Interviewer: What surface does this minibinder cover on its target, 4a-hydroxytetrahydrobiopterin dehydratase?

Designer: One face of a helix, the strand beside it and nearby loops. All the structures and outcomes here are computed predictions, untested by experiment.

Interviewer: The target sequence is: MTISAIWRFTGSANTASHSQKVVMILNEQQRKQLLQPLINKGWKMVEGRDAIRKNLQFKNFSEAFGFMTQVAMCAEKMNHHPEWFNVYNKIEVTLSSHDVNGLSERDVELASYIEKLSN

The starting binder is: QELLEPPRRRRLSNDEMVAWMVSQGDAASWAQVSREGGYLVFRVRKRGSREYLTFRYRRQDDGTYDVTVARYRD

Structure prediction before any mutation:
Amino acid sequence: MTISAIWRFTGSANTASHSQKVVMILNEQQRKQLLQPLINKGWKMVEGRDAIRKNLQFKNFSEAFGFMTQVAMCAEKMNHHPEWFNVYNKIEVTLSSHDVNGLSERDVELASYIEKLSN
Amino acid sequence: QELLEPPRRRRLSNDEMVAWMVSQGDAASWAQVSREGGYLVFRVRKRGSREYLTFRYRRQDDGTYDVTVARYRD
Repeated sequence: MTISAIWRFTGSANTASHSQKVVMILNEQQRKQLLQPLINKGWKMVEGRDAIRKNLQFKNFSEAFGFMTQVAMCAEKMNHHPEWFNVYNKIEVTLSSHDVNGLSERDVELASYIEKLSN
Repeated sequence: QELLEPPRRRRLSNDEMVAWMVSQGDAASWAQVSREGGYLVFRVRKRGSREYLTFRYRRQDDGTYDVTVARYRD
């Protein structure tokens, strides 16, 4: 069994949504419809930045490291990477889109993937 | 930075890579992620240790990952 087969079926973002879409800062409607559900699941706005952050805790470091590995691979496919810190079983993940200096649909997409992995 | 043993190379599915990296991280307590020359690099160590593991990988055209594991001392 190969990584490519599993990636294509289990957690790959929609390829069309990654490839040519113009990155834009989220508007008010998108924030209500796309961002608020993430806030309801524990993501928080970062003070002084248009960014969201979540603190995650795992059973042990090995589980946290496995999680980070999966997120990093998705981030590479999307060409969109989180800011994060890890100590033992704890991870702080911050998402924002530097090219628009704020939150974009790519941040929502990556946060949604993180929710699927951690729930 | 001193390489302590010959690097090991593997070709892994996504699930295999996660399982393998979890097994390699049992003794670790800290990780750092960076991008170096087109590679995704994890640097993993125990707190207070001068030794660390690196996992250097790049996604291939067929969606698999070539992974190189090396152990270093600062």

Does changing the binder's loop residue Gly25 to Val cost any binding?

Designer: Gly25 has no contacts to go by, since the starting design has no reliable placement on the target. The variant gains a great deal of predicted binding. Val25 rests against target Phe61 and Phe65, probably giving those rings a nonpolar partner that glycine cannot offer. This becomes the working design.

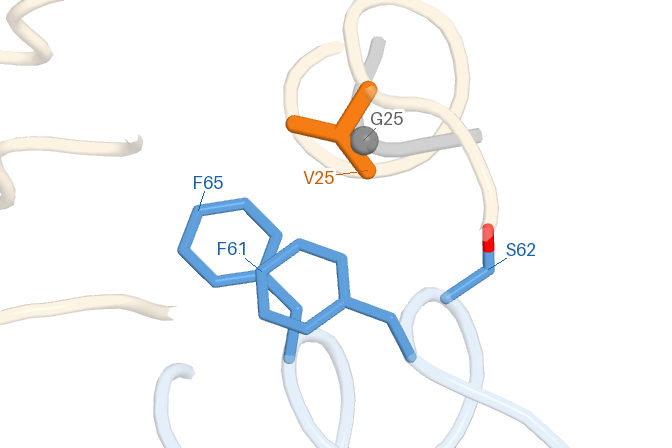
Gly25 to Val near target Phe61, Ser62 and Phe65, with the old residue gray, the new one orange and the target's residues blue. Throughout, dashed lines are the polar contacts of just the one model drawn; some don't hold up in repeat predictions, and the text doesn't count them.

Interviewer: How does Ala28 to Asp with Ser29 to Asp rank against it?

Designer: Loop residue Ala28 grazes target Tyr88, while Ser29, on a strand, touches target Phe61 and shares a backbone hydrogen bond with Tyr88. The working design is predicted to bind more strongly. The variant shifts, keeping the Phe61 contact but losing that bond. Neighboring negative charges may suit this aromatic patch poorly.

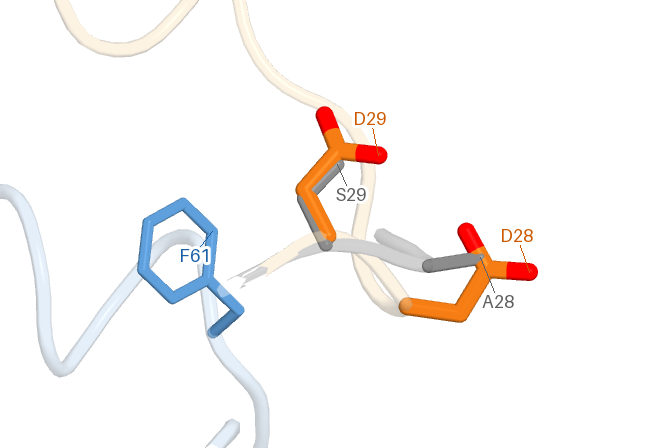
Ala28 to Asp and Ser29 to Asp, with target Phe61.

Interviewer: What happens with Leu40 to Ala and Tyr57 to Leu?

Designer: Both sit on strands. Leu40 contacts target Ala72 and Glu76, and Tyr57 skims target Thr69, Ala72 and Met73. Predicted binding improves greatly, so both changes carry forward. Ala40 still meets Glu76, Leu57 has no stable contact, and binder Arg35 gains a hydrogen bond to target His81. Binder Trp30 and Ala31 also reach target Asn86 and Met68, respectively. Less bulk may let the sheet settle, though neither change can be credited alone.

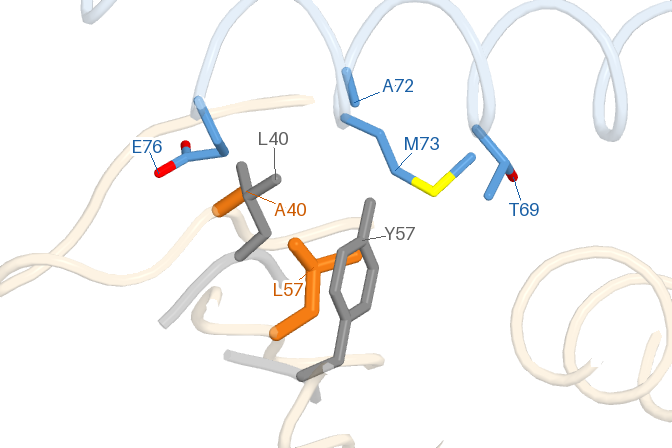
Leu40 to Ala and Tyr57 to Leu, with target Thr69, Ala72, Met73 and Glu76.

Interviewer: How is binding affected by Val25 to Leu with Asp26 to Tyr?

Designer: In that loop, Val25 covers target Phe61 and Phe65, and Asp26 brushes Phe61. Predicted binding falls sharply, and the variant has no dependable placement. The larger side chains may not fit beside the rings.

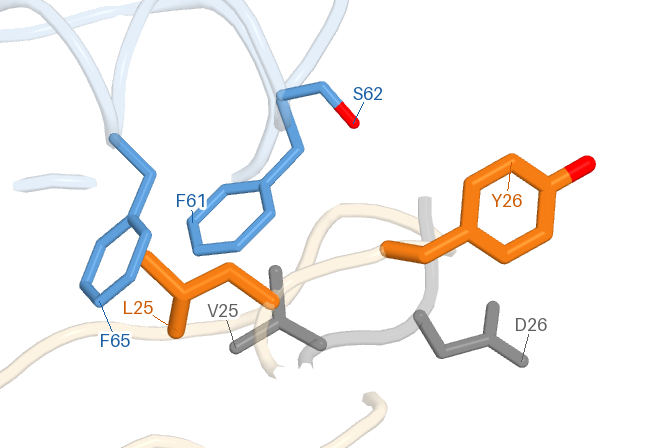
Val25 to Leu and Asp26 to Tyr, with target Phe61, Ser62 and Phe65.

Interviewer: Is there a cost to Asn14 to Ser with Val44 to Ala?

Designer: Asn14, on the binder's helix, touches target Met73, and strand residue Val44 lies against target Phe61 and Phe65. Yes, the predicted loss is large, and no convincing complex forms. Alanine may leave a hollow beside the rings, although the serine could contribute too.

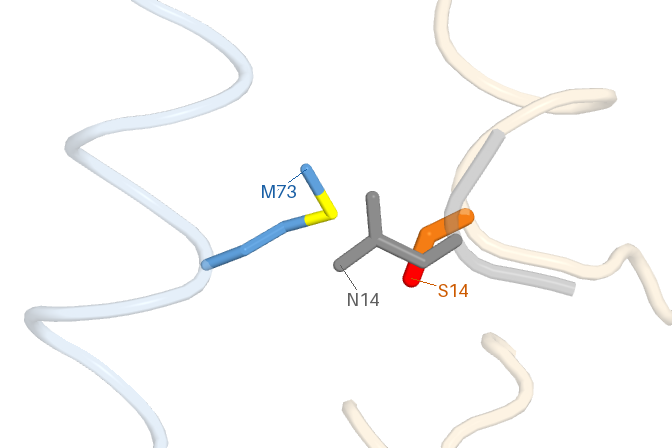
Asn14 to Ser, with target Met73.

Interviewer: Which binds more strongly, Phe55 to Gln or the working design?

Designer: Phe55 reaches from a strand to target Phe65. The working design is predicted to be far stronger, and the variant cannot be placed with confidence. This change stands alone, so it suggests that a polar amide is a poor substitute for a ring against Phe65.

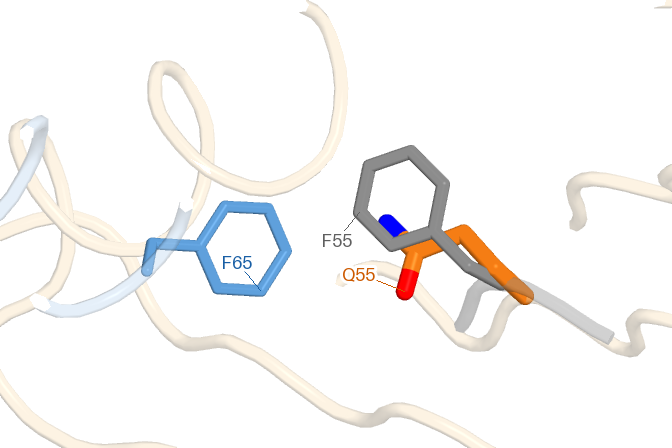
Phe55 to Gln, with target Phe65.

Interviewer: What if we go with Val33 to Ala?

Designer: Val33, on a strand, leans on target Trp84. Predicted binding is roughly unchanged. Alanine still reaches the ring, so valine's extra methyl groups seem to add little. The working design keeps valine.

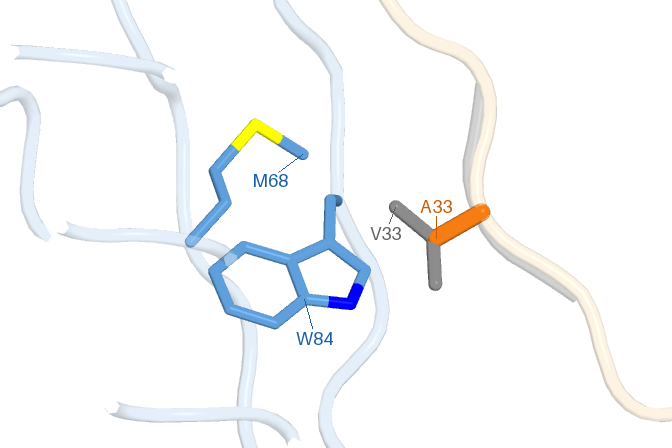
Val33 to Ala, with target Met68 and Trp84.

Interviewer: How do Arg35 to Ile and Val44 to Ile affect binding?

Designer: Strand residue Arg35 forms a salt bridge with target Glu76 and lies against target His81, hydrogen bonding to it. Val44 meets target Phe61 and Phe65. The predicted effect is strongly negative, leaving no reliable binding position. Isoleucine cannot replace arginine's polar bonds, and at position 44 it may crowd the rings. Either could explain the loss.

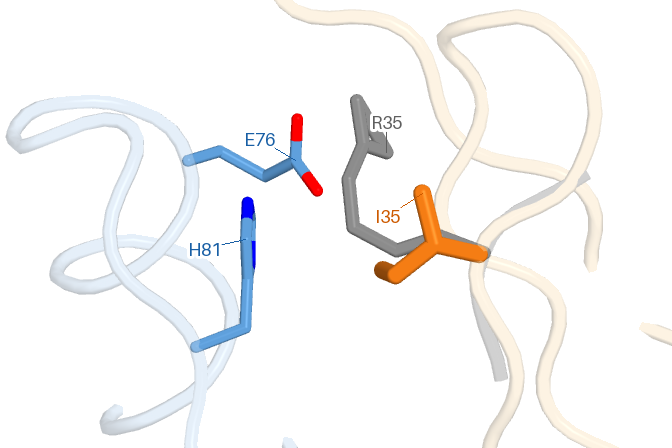
Arg35 to Ile, with target Glu76 and His81.

Interviewer: Do we lose anything with Asn14 to Ala and Met17 to Ala?

Designer: Both helix residues contact target Met73. No, predicted binding improves, and both changes join the working design. Ala14 keeps its contact, while Ala17 only grazes Met73. Binder Leu57 now reaches that methionine, and binder Val18 meets target Gln70. Smaller side chains may let these neighbors close in, though binder Ala31 loses target Met68 and binder Ala40 loses target Glu76.

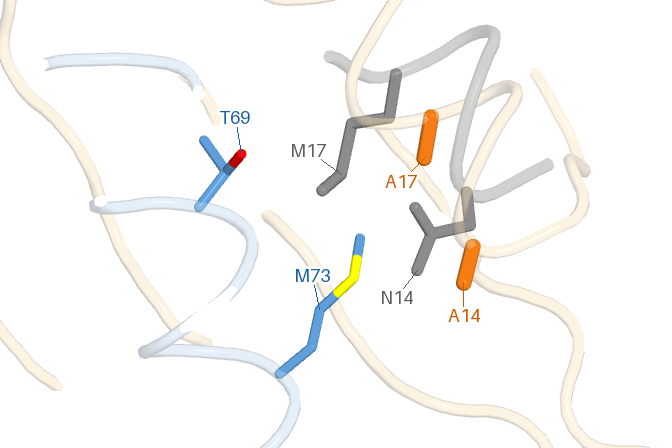
Asn14 to Ala and Met17 to Ala, with target Thr69 and Met73.

Interviewer: Where does Val22 to Phe with Ala31 to Gln rank?

Designer: Val22, on the helix, touches target Ser62. Ala31, on a strand, nestles against target Phe61 and Phe65, and its backbone hydrogen bonds to target Asn86. The working design is far ahead in predicted binding. The variant's placement is uncertain, perhaps because both changes push bulk into tight spaces.

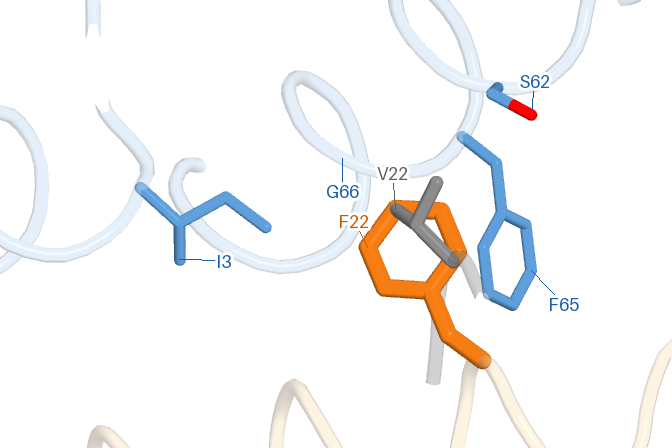
Val22 to Phe, with target Ile3, Ser62, Phe65 and Gly66.

Interviewer: What happens with Ala14 to Leu and Arg59 to Lys?

Designer: Ala14 touches target Met73, and strand residue Arg59 lies along target Lys77. Modelled binding gets much weaker. Leu14 still meets Met73, but Lys59 has no lasting contact. Losing arginine's packing or adding bulk to the helix might matter, but the contacts don't fully explain so large a drop.

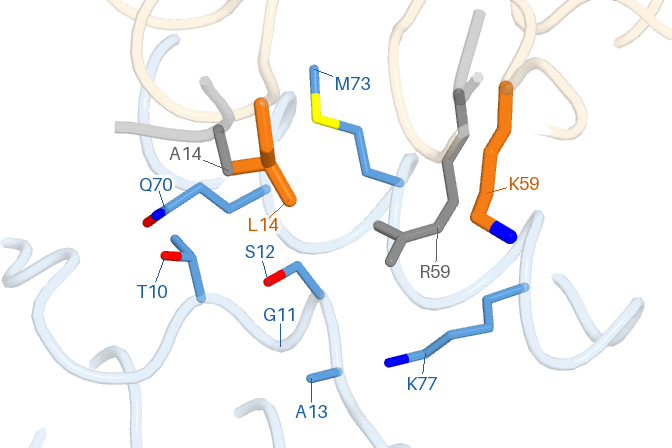
Ala14 to Leu and Arg59 to Lys, with target residues including Gln70, Met73 and Lys77.

Interviewer: How is binding affected by Ala31 to Ile alone?

Designer: Ala31 has those contacts with target Phe61, Phe65 and Asn86. Predicted binding suffers badly. Isoleucine keeps them and adds target Met68, but binder Ser29 loses its backbone bond to target Tyr88, and binder Ala14 and Val22 part from target Met73 and Ser62. The larger side chain probably props the surfaces apart, gaining local contact at the expense of the overall fit.

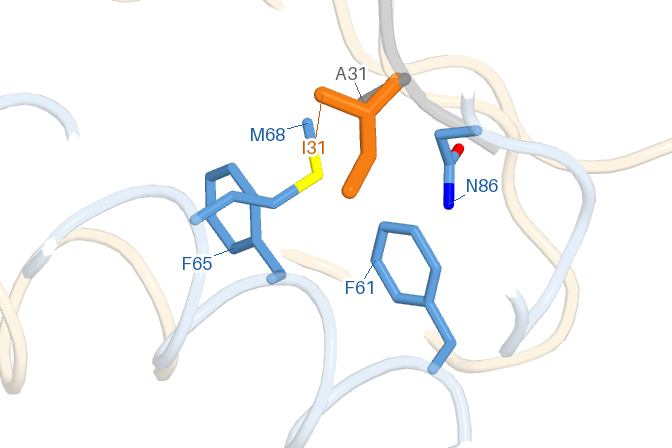
Ala31 to Ile, with target Phe61, Phe65, Met68 and Asn86.

Interviewer: Does Ala40 to Leu with Phe42 to Leu cost us binding?

Designer: They share a strand, where Ala40 just reaches target Ala72 and Phe42 covers target Phe65, Met68, Thr69 and Ala72. No, predicted binding rises, and both changes are kept. The restored Leu40 contacts target Ala72, Met73 and Glu76, while Leu42 retains Phe65 and Thr69. Since the earlier gain included removing Leu40, the best size there may depend on its neighbors, but neither pair isolates it.

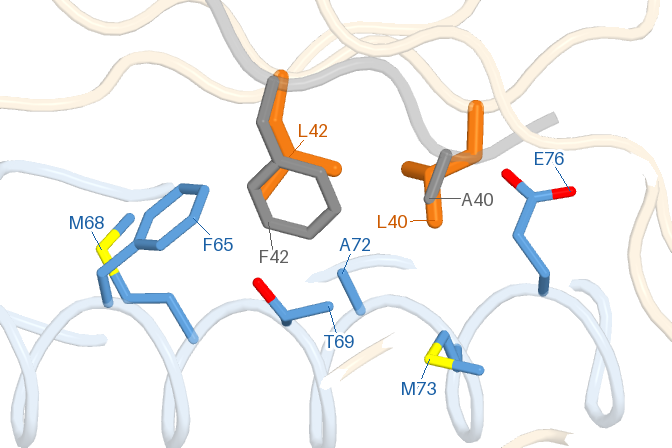
Ala40 to Leu and Phe42 to Leu, with target Phe65, Met68, Thr69, Ala72, Met73 and Glu76.

Interviewer: How does Val22 to Ala with Ala31 to Gly compare?

Designer: Val22 meets target Ser62, and Ala31 now touches target Phe61, Phe65 and Met68, besides bonding to Asn86. The working design is expected to bind far more strongly. Ala22 makes only glancing contacts, and Gly31 loses the packing and the bond, merely brushing target Trp7 and Asn86. Too little side chain may remain to seat the binder, and glycine may loosen the strand.

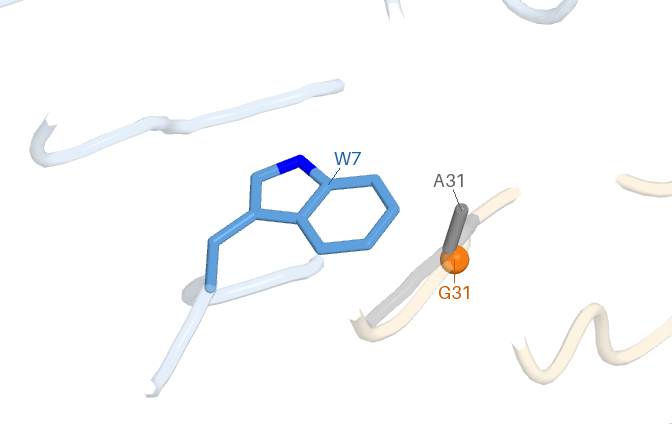
Ala31 to Gly, with target Trp7.

Interviewer: What comes of Ala28 to Phe with the binder's Tyr65 to Gly?

Designer: Ala28 skims target Tyr88, and Tyr65 extends from a strand onto target Met73. Predicted binding weakens greatly. Phe28 still hardly meets Tyr88, Gly65 has no stable contact, and binder Val18 and Met21 lose target Gly66 and Phe65, respectively. Removing the tyrosine may both uncover Met73 and unsettle the binder's helix, though its effect isn't isolated.

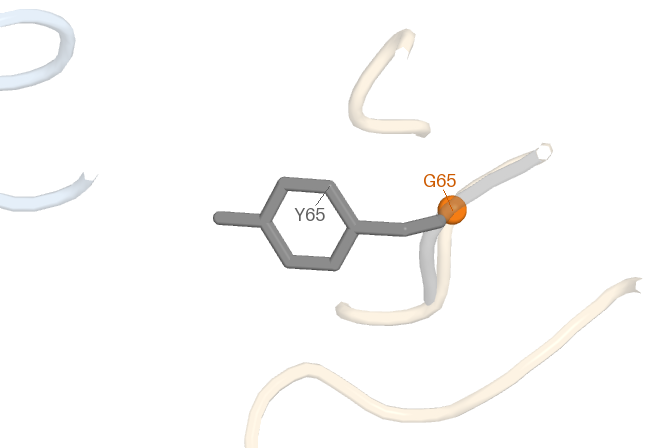
The binder's Tyr65 to Gly, with no target residue near enough to draw.

Interviewer: How does binding respond to Arg35 to Gln with Phe55 to Arg?

Designer: Arg35 engages target Glu76 and His81, and Phe55 rests on target Phe65. Predicted binding drops steeply, with no trustworthy placement. Glutamine cannot form the salt bridge, and arginine puts a charge where a polar residue has already fared poorly, so both may contribute.

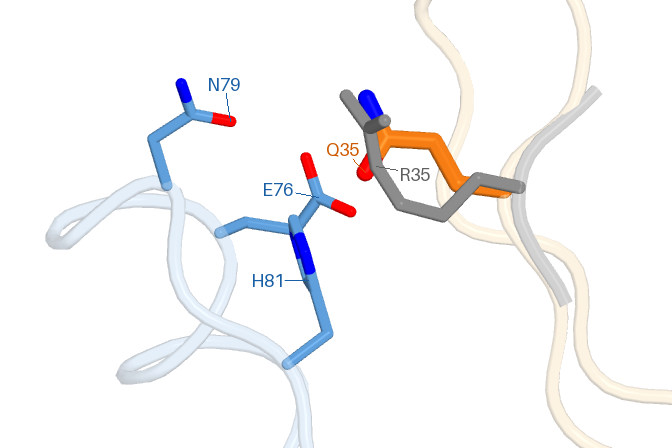
Arg35 to Gln, with target Glu76, Asn79 and His81.

Interviewer: Which design is best overall?

Designer: The working design, whose predicted binding is far better than the start's. It carries Asn14 to Ala, Met17 to Ala, Gly25 to Val, Phe42 to Leu and Tyr57 to Leu. Its sequence is: QELLEPPRRRRLSADEAVAWMVSQVDAASWAQVSREGGYLVLRVRKRGSREYLTFRLRRQDDGTYDVTVARYRD

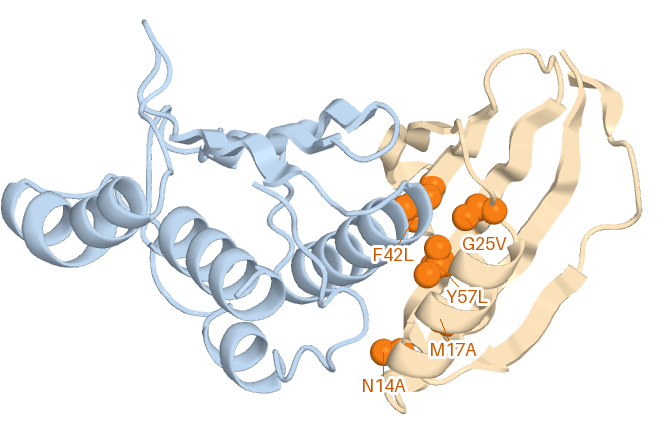
The final complex, with the target pale blue, the binder pale orange and side chains that differ from the start as orange spheres.

Interviewer: So what does this target want from a binder?

Designer: The predictions favor closely fitted nonpolar cover for target Phe61 and Phe65. Binder Val25, Ala31 and Val44 meet both rings, and binder Met21, Leu42 and Phe55 add to the cover on Phe65. The clearest evidence comes from single changes, which favor valine over glycine at 25, alanine over isoleucine at 31 and phenylalanine over glutamine at 55.

Around target Met73, they favor small residues at binder positions 14 and 17, with packing from binder Val18, Leu40, Leu57 and Tyr65. At the edges, the favored design pairs binder Arg35 with target Glu76 and His81, bonds the backbone of binder Ser29 to target Tyr88, and lays binder Arg59 along target Lys77 despite their like charges. These preferences rest on paired changes and are less certain. Against target Trp84, either valine or alanine serves at binder position 33.

The predictions argue against extra bulk at binder position 31 and polar side chains at 55. More tentatively, they disfavor acidic residues at 28 and 29, resizing the valines at 22, 25 and 44, and putting glycine in the contacting strands.